# Tuning a nanobody against ribosomal protein L29

The target is 50S ribosomal protein L29 from Bacillus weihaiensis: MSYSSIEIKDMNLVSLVELKRRIQVDLAKVDLRLEETPRDSILVSRRSQLAKLYAEVSREQHRRKLVRENVN

The starting nanobody is: QVQLVESGGGLVQAGGSLRLSCAASGSISGDNVMGWYRQAPGKERELVAAISRRGLTEYADSVKGRFTISRDNAKNTVYLQMNSLKPEDTAVYYCNFHSISIRGGRVIISFYWGKGTPVTVSS

Modelled complex:
Amino acid sequence: MSYSSIEIKDMNLVSLVELKRRIQVDLAKVDLRLEETPRDSILVSRRSQLAKLYAEVSREQHRRKLVRENVN
Amino acid sequence: QVQLVESGGGLVQAGGSLRLSCAASGSISGDNVMGWYRQAPGKERELVAAISRRGLTEYADSVKGRFTISRDNAKNTVYLQMNSLKPEDTAVYYCNFHSISIRGGRVIISFYWGKGTPVTVSS
Repeated sequence: MSYSSIEIKDMNLVSLVELKRRIQVDLAKVDLRLEETPRDSILVSRRSQLAKLYAEVSREQHRRKLVRENVN
Repeated sequence: QVQLVESGGGLVQAGGSLRLSCAASGSISGDNVMGWYRQAPGKERELVAAISRRGLTEYADSVKGRFTISRDNAKNTVYLQMNSLKPEDTAVYYCNFHSISIRGGRVIISFYWGKGTPVTVSS
């Protein structure tokens, strides 16, 4: 029995898709709350962090697509 | 913590079938992905199949069309139905579980392996 932490680059494809979906859900929730309190600095910071994470996951997905196509 | 128990491995002739099971217990909540990896002697561990709680699946090219992954969310159990087995499928099969969450803009991944269940396919 064991466990370990892994980086985005080591996640399987199903896990990357599920992570991206979760980020999109969280972004939508933060955006709704920001409509009510637009100057909440905690929400603004959280939105920025989620957007950066979304970009990181998207870059990894695109990297894998490019590697797969170049191998062939 | 999460504990994983695999079962269903064994010896089978080429062309035969086996069904692997892996039950997860412990602190199980939220989004998670379960799957199967395998490692043959002298080779690297490779993904065989993965499945999310929502039923999204992924298969290695070498097993696509022959293996089917499924899960029972109520029992936190993942299954691998292996049909049309070949000697090349001989390996130790490892159950994998990981949960995915986001806290404070950080990804938190709890990642677990089973002890493995050996599968031998004779020609």

Numbering is sequential along each chain. All structures and binding outcomes here are computed, and none has been measured.

The site is mostly helical. The nanobody's CDR1 and CDR2 meet the target's Val14, Glu18 and Arg21, while CDR3 covers a greasy patch including Met11, Leu19, Ile23 and Leu50. Below, mutated residues always belong to the nanobody, and the residues they touch to the target.

## Round 1

Leucine goes in place of Arg103 and phenylalanine in place of Tyr112, which graze Arg46 and Ser2 respectively. As a result, predicted affinity holds. Leu103 makes no steady contact and Phe112 only brushes Met1, so little seems at stake. The starting design remains the best so far.

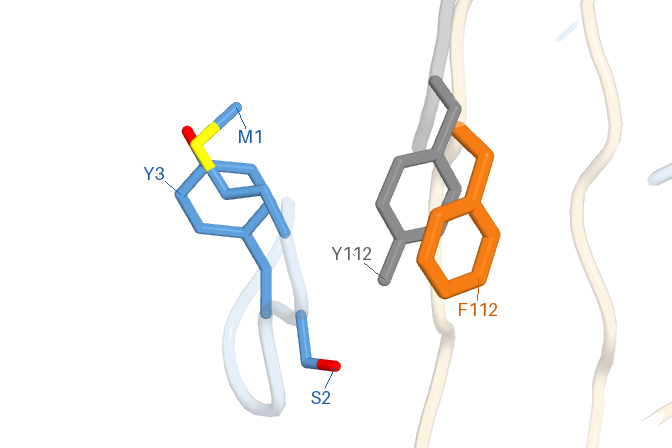
Phenylalanine (orange) in place of Tyr112 (gray), with target Met1, Ser2 and Tyr3 (blue). The close-ups each come from a single predicted structure, whose polar contacts are dashed; the text follows the consensus of the predictions, so the two can differ.

## Round 2

Next come proline in place of Asp31, which forms a salt bridge with Arg21, and phenylalanine in place of Ile100, which packs against Met11, Ser15 and Leu19. Predicted binding goes down, and no reliable pose emerges. Losing the charge pair or crowding the patch could be responsible.

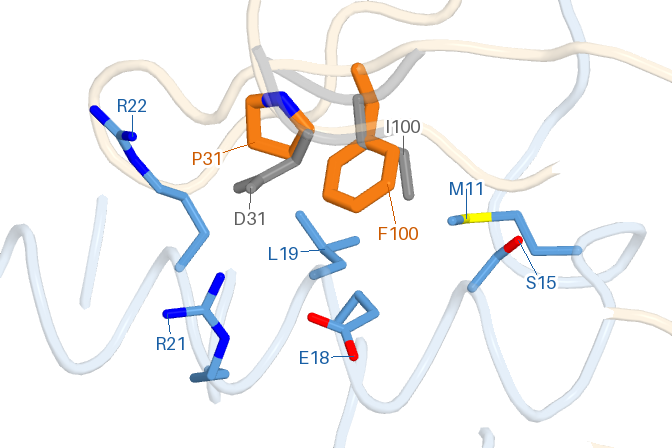
Phe100 and Pro31 overlaid on the earlier pose, near target Met11, Leu19 and Arg21.

## Round 3

We try phenylalanine in place of Leu56, which touches Val14 and Val17, and tyrosine in place of both Ile102 (touching Arg22, Ile23 and Leu50) and Ile109 (touching Ile6 and Met11). Should these be adopted, the target is expected to be held far more weakly. The pose is uncertain; rings may be too bulky here.

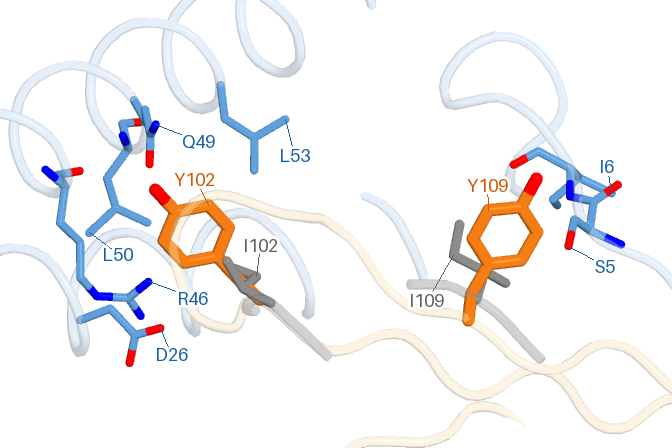
Tyr102 and Tyr109 overlaid on the earlier pose, near target Ile6, Arg46 and Leu50.

## Round 4

This variant has tyrosine in place of Ile100 and valine in place of Ile109, both neighbors of Met11. Calculations indicate that the pair disfavors complex formation, leaving no dependable pose. A ring at 100 again accompanies a loss, though the shorter valine could also loosen packing.

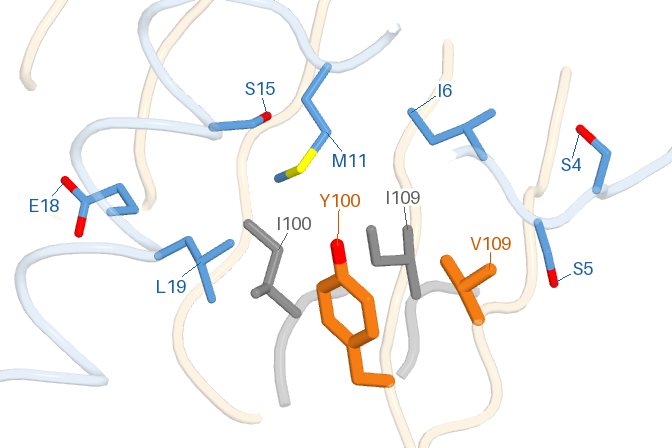
Tyr100 and Val109 overlaid on the earlier pose, near target Ile6, Met11 and Leu19.

## Round 5

Phenylalanine goes in place of Ser52, which rests on Glu18, and alanine in place of Gly104, which skims Arg46. The variant is predicted to bind about as strongly as the best design so far. The pose shifts: Phe52 lies against Arg21 and Val25, and Ala104 has no steady partner. The ring seems to trade one fit for another, and neither mutation is kept.

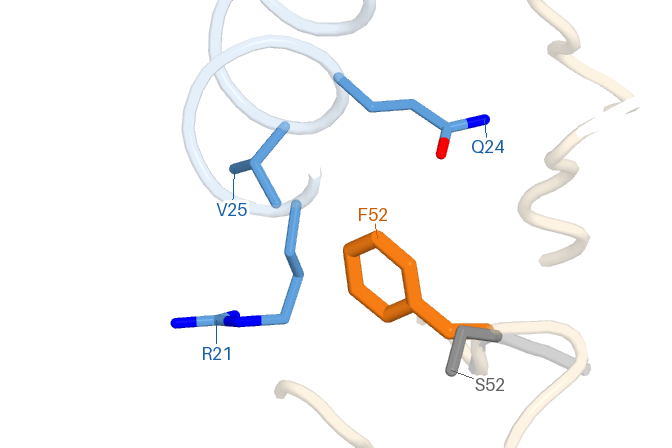
Phe52 near target Arg21, Gln24 and Val25, with the old binder overlaid on the new pose.

## Round 6

Here we have tyrosine in place of Asp31, arginine in place of Val107 and serine in place of Ile109. The originals meet Arg21, Leu53 and the Ile6/Met11 pair, respectively. The mutations appear to impair modelled binding severely. No pose is trustworthy, plausibly because a salt bridge and hydrophobic packing disappear together.

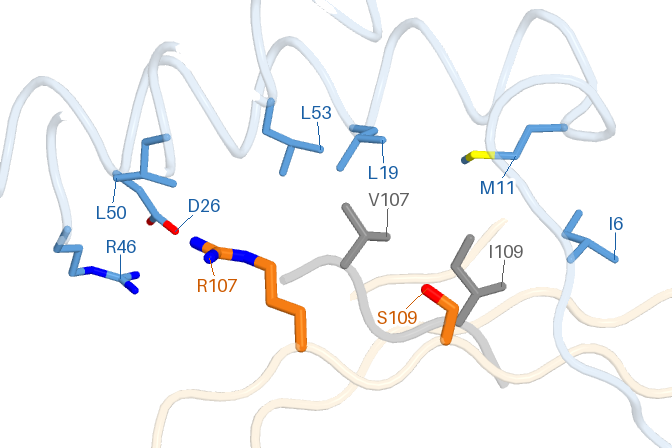
Ser109 and Arg107 overlaid on the earlier pose, near target Ile6, Met11 and Leu53.

## Round 7

Tyrosine goes in place of Thr57, which brushes Val14, and arginine in place of Tyr112, which brushes Ser2. Predicted affinity holds, and neither is adopted. Tyr57 still only skims Val14 and Arg112 finds no steady partner, suggesting both lie at the rim.

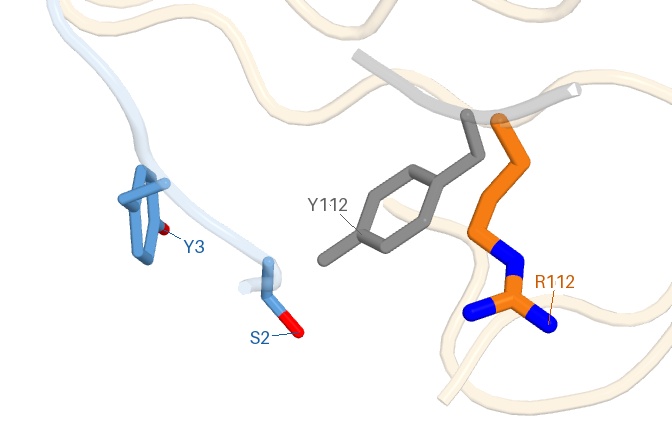
Arginine in place of Tyr112, with target Ser2 and Tyr3.

## Round 8

We test lysine in place of Arg54, which pairs with Glu18 and lies against the like-charged Arg21, and isoleucine in place of Val107, which touches Leu53. Computed binding stays put, so the starting design stands. Lys54 loses the salt bridge but stays near Arg21, while Ile107 reaches Ile23 and Leu50. Either the bridge is dispensable or the new packing offsets its loss.

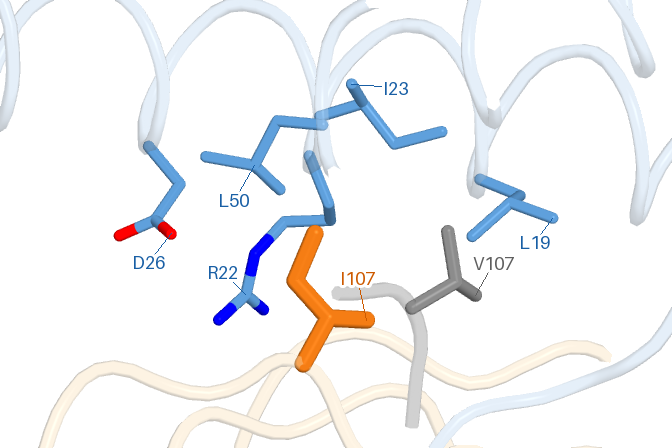
Ile107 near target Leu19, Ile23 and Leu50, with the old binder overlaid on the new pose.

## Round 9

Asparagine goes in place of Ser52, beside Glu18, and serine in place of both Ile102, on Arg22, Ile23 and Leu50, and Gly104, near Arg46. With these, the target is expected to be held more weakly. The pose is unresolved. Since 52 and 104 tolerated change earlier, shortening 102 is a reasonable suspect.

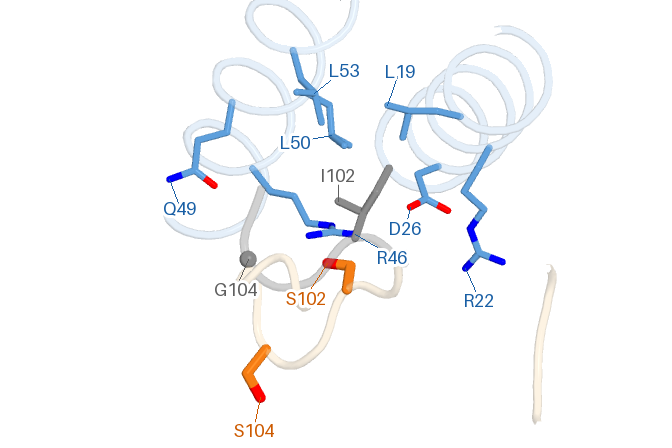
Ser102 and Ser104 overlaid on the earlier pose, near target Arg22, Arg46 and Leu50.

## Round 10

Now arginine goes in place of Leu56, which covers Val14 and Val17, and serine in place of Glu58, which hydrogen-bonds to the backbone of Leu13 and Val14. Calculations indicate that this disfavors the complex, and give no firm pose. Arginine probably suits the valines poorly, and serine may not reach the backbone.

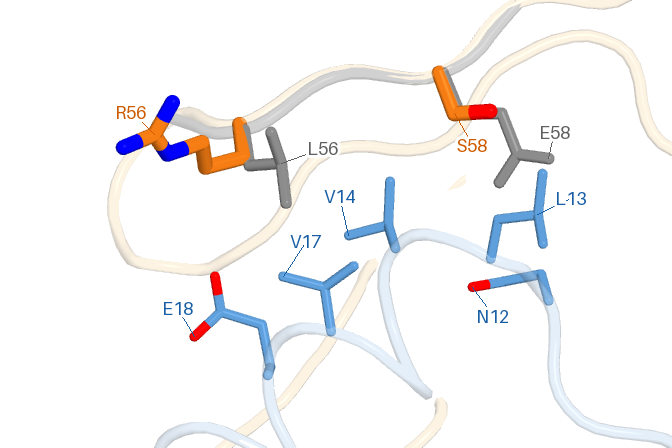
Ser58 and Arg56 overlaid on the earlier pose, near target Leu13, Val14 and Val17.

## Round 11

The mutations are asparagine in place of Asp31, the partner of Arg21, aspartate in place of Ile51 and glutamate in place of Tyr112. The latter positions only graze Val14 and Ser2. The variant is predicted to bind less strongly than the best design so far, with no reliable pose. Asparagine lacks aspartate's charge, and a charge at the typically buried 51 may disturb the nanobody itself.

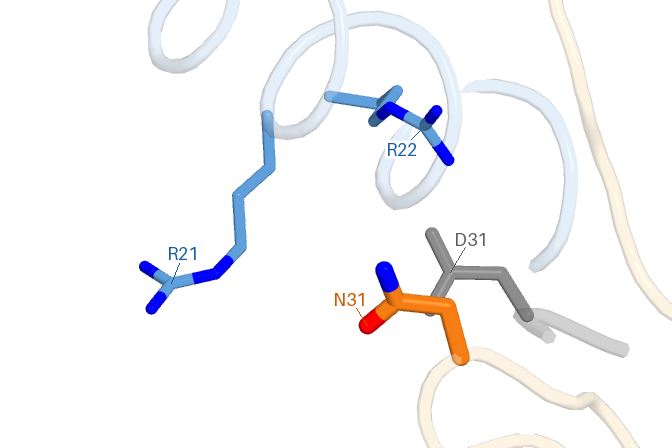
Asparagine in place of Asp31, with target Arg21 and Arg22.

## Round 12

Glutamate goes in place of Asp31, which pairs with Arg21, and aspartate in place of Glu58, which bonds to the Leu13 and Val14 backbone. The swaps appear to impair modelled binding greatly, and the pose is uncertain. Both charges are preserved, so side-chain length probably matters at one position or both.

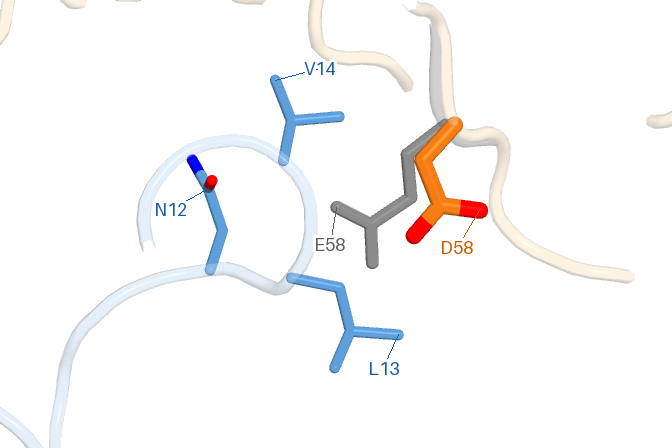
Asp58 overlaid on the earlier pose, near target Asn12, Leu13 and Val14.

## Round 13

We try alanine in place of Gly104, which skims Arg46, and leucine in place of Ser110, which has no steady contact. Predicted affinity holds, and both are set aside. Ala104 brushes Arg46 and Gln49, and Leu110 settles against Tyr3, packing that apparently adds little.

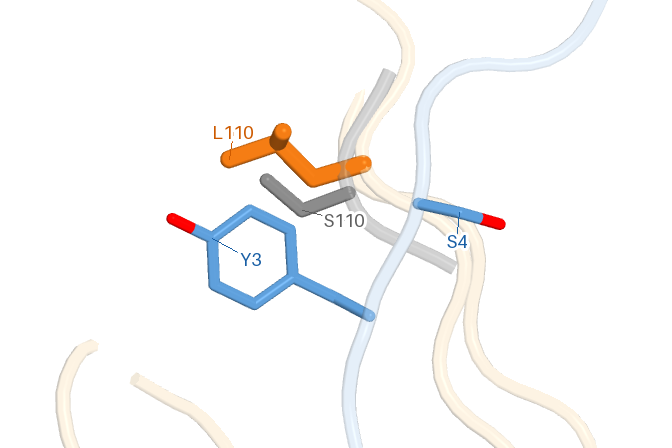
Leucine in place of Ser110, with target Tyr3 and Ser4.

## Round 14

Tyrosine goes in place of Asp31, opposite Arg21, and arginine in place of Ile102, against Arg22, Ile23 and Leu50. Computed binding goes down sharply, leaving no dependable pose. Every variant lacking Asp31 has lost ground, which points to its salt bridge, though it never changed alone.

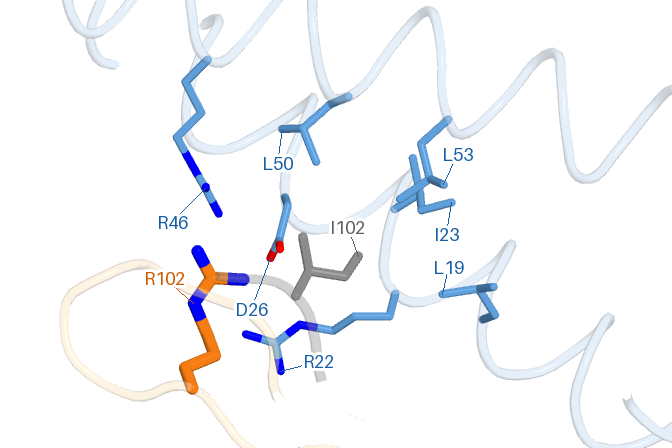
Arg102 overlaid on the earlier pose, near target Arg22, Asp26 and Arg46.

## Round 15

Asparagine goes in place of Ser101, which has no steady contact, and phenylalanine in place of Tyr112, which grazes Ser2. Should they be adopted, the target is expected to be held more tightly, and this becomes the best design so far. Neither new residue touches the target steadily, so contacts do not explain the gain.

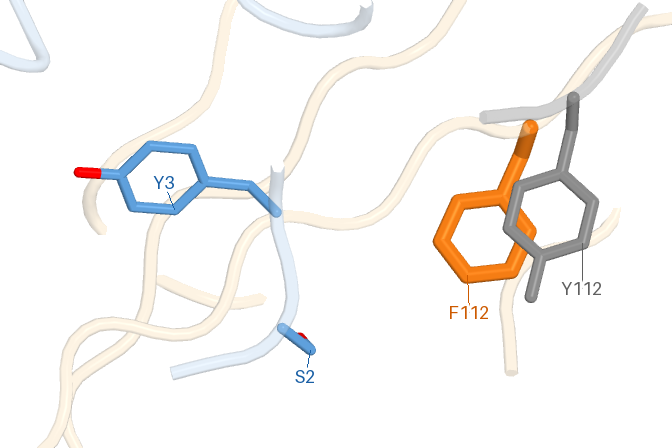
Phenylalanine in place of Tyr112, with target Ser2 and Tyr3.

## Round 16

Next are asparagine in place of His98, which touches Met11 and hydrogen-bonds to Ser15, and serine in place of Phe111, which has no steady partner. Calculations indicate that the pair favors complex formation, and both are carried forward. Asn98 keeps the Ser15 bond, while Ser111 packs against Ile6 and bonds backbone to backbone with Ser4. Smaller side chains may let CDR3 lie alongside the target's N-terminal strand.

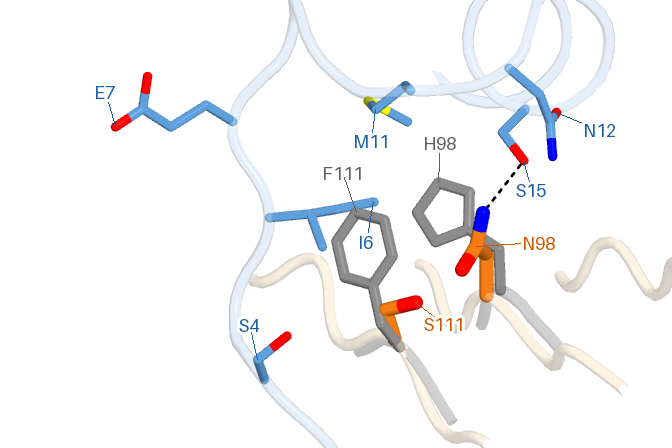
Ser111 and Asn98, with target Ser4, Ile6, Met11 and Ser15.

## Round 17

Arginine goes in place of Ile102, now against Arg22 and Asp26; leucine in place of Val107, on Leu53; and aspartate in place of Ser110, which grazes Ser4. The variant is predicted to bind more strongly than the best design so far, and replaces it.

Leu107 spreads over Leu19, Arg22, Ile23 and Leu50. Asp110 touches Tyr3 and hydrogen-bonds to Ser5. Arg102 lies against Arg46 despite their like charges. The nanobody's Gly105 also gains a backbone hydrogen bond to Arg46, and its Ile109 reaches Ser15. Leucine may take over the patch Ile102 originally covered, but no mutation can be credited alone.

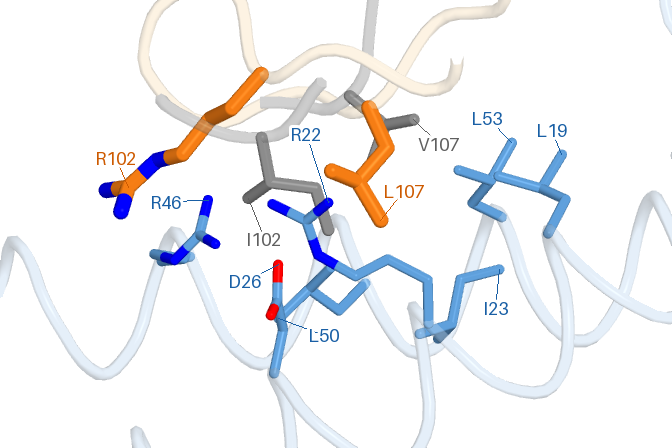
Leu107 and Arg102, with target Leu19, Ile23, Arg46 and Leu50.

## Round 18

We test arginine in place of Asn98, which bonds to Ser15; isoleucine in place of Arg102, on Arg46; and tyrosine in place of Phe112, now against Tyr3. The mutations appear to impair modelled binding severely. In a different pose, Arg98 sits near the like-charged Arg22, while Ile102 and Tyr112 lack steady contacts. A long, charged side chain may not fit beside Ser15.

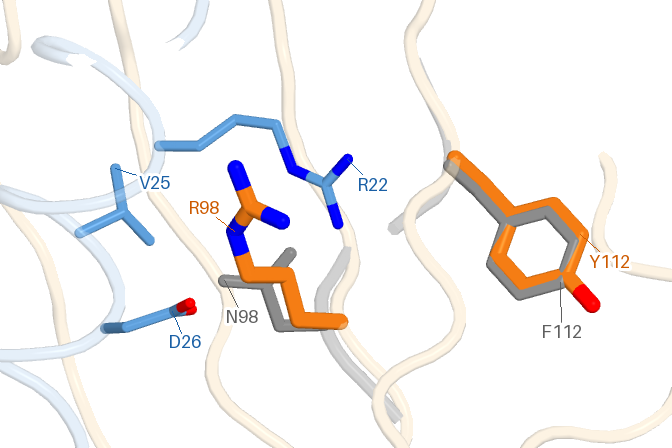
Arg98 and Tyr112 with target Arg22, Val25 and Asp26, the old binder overlaid on the new pose.

## Round 19

Phenylalanine goes in place of Leu107, which covers Leu19, Arg22, Ile23 and Leu50, and glycine in place of Asp110, which meets Tyr3 and Ser5. Predicted affinity decreases. Phe107 adds Leu53 and Arg102 pairs with Asp26, but Gly110 only grazes Tyr3 and Ser4. The Ser5 bond goes, as do the contacts of Arg102 and Gly105 with Arg46 and of Ile109 with Ser15. Extra bulk or flexibility may unseat the loop.

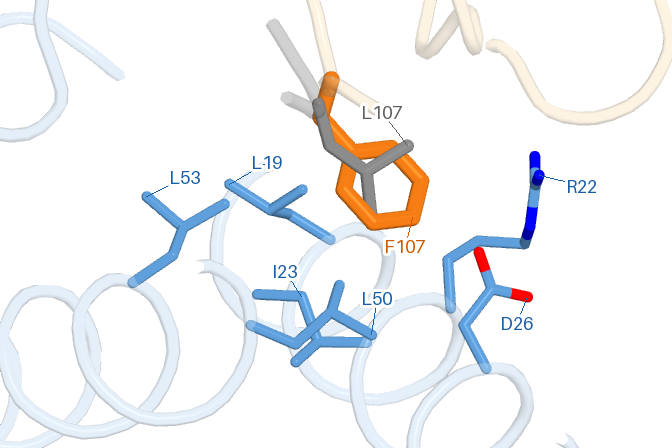
Phenylalanine in place of Leu107, with target Leu19, Ile23, Leu50 and Leu53.

## What this target wants

The best design overall comes from round 17, with a confidently modelled interface and far better predicted binding than the start: QVQLVESGGGLVQAGGSLRLSCAASGSISGDNVMGWYRQAPGKERELVAAISRRGLTEYADSVKGRFTISRDNAKNTVYLQMNSLKPEDTAVYYCNFNSINRRGGRLIIDSFWGKGTPVTVSS

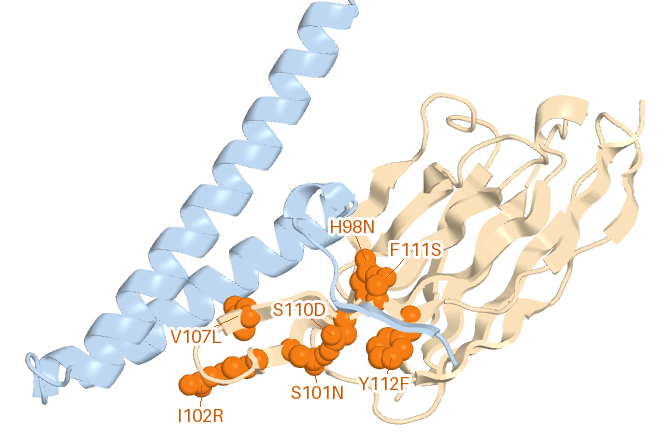
The final complex, with the target pale blue, the nanobody pale orange and changed side chains as orange spheres.

Mutations always came in groups, so single-position preferences are inferences. The predictions favor keeping the nanobody's Asp31 against the target's Arg21 and Arg22, Glu58 on the backbone of Leu13 and Val14, and Leu56 over Val14 and Val17.

In CDR3, they favor aliphatic Ile100, Leu107 and Ile109 on the target's hydrophobic patch, and compact, polar Asn98 at Ser15. Asp110, Ser111 and Phe112 line the target's N-terminal strand, combining packing with hydrogen bonds. Asn101 and Arg102 belong to the favored combination, though their own contributions are unclear.

They disfavor variants that resize the acids at 31 and 58, put rings at 56, 100, 107 or 109, shorten Ile109, or place arginine at 56, 98 or 107.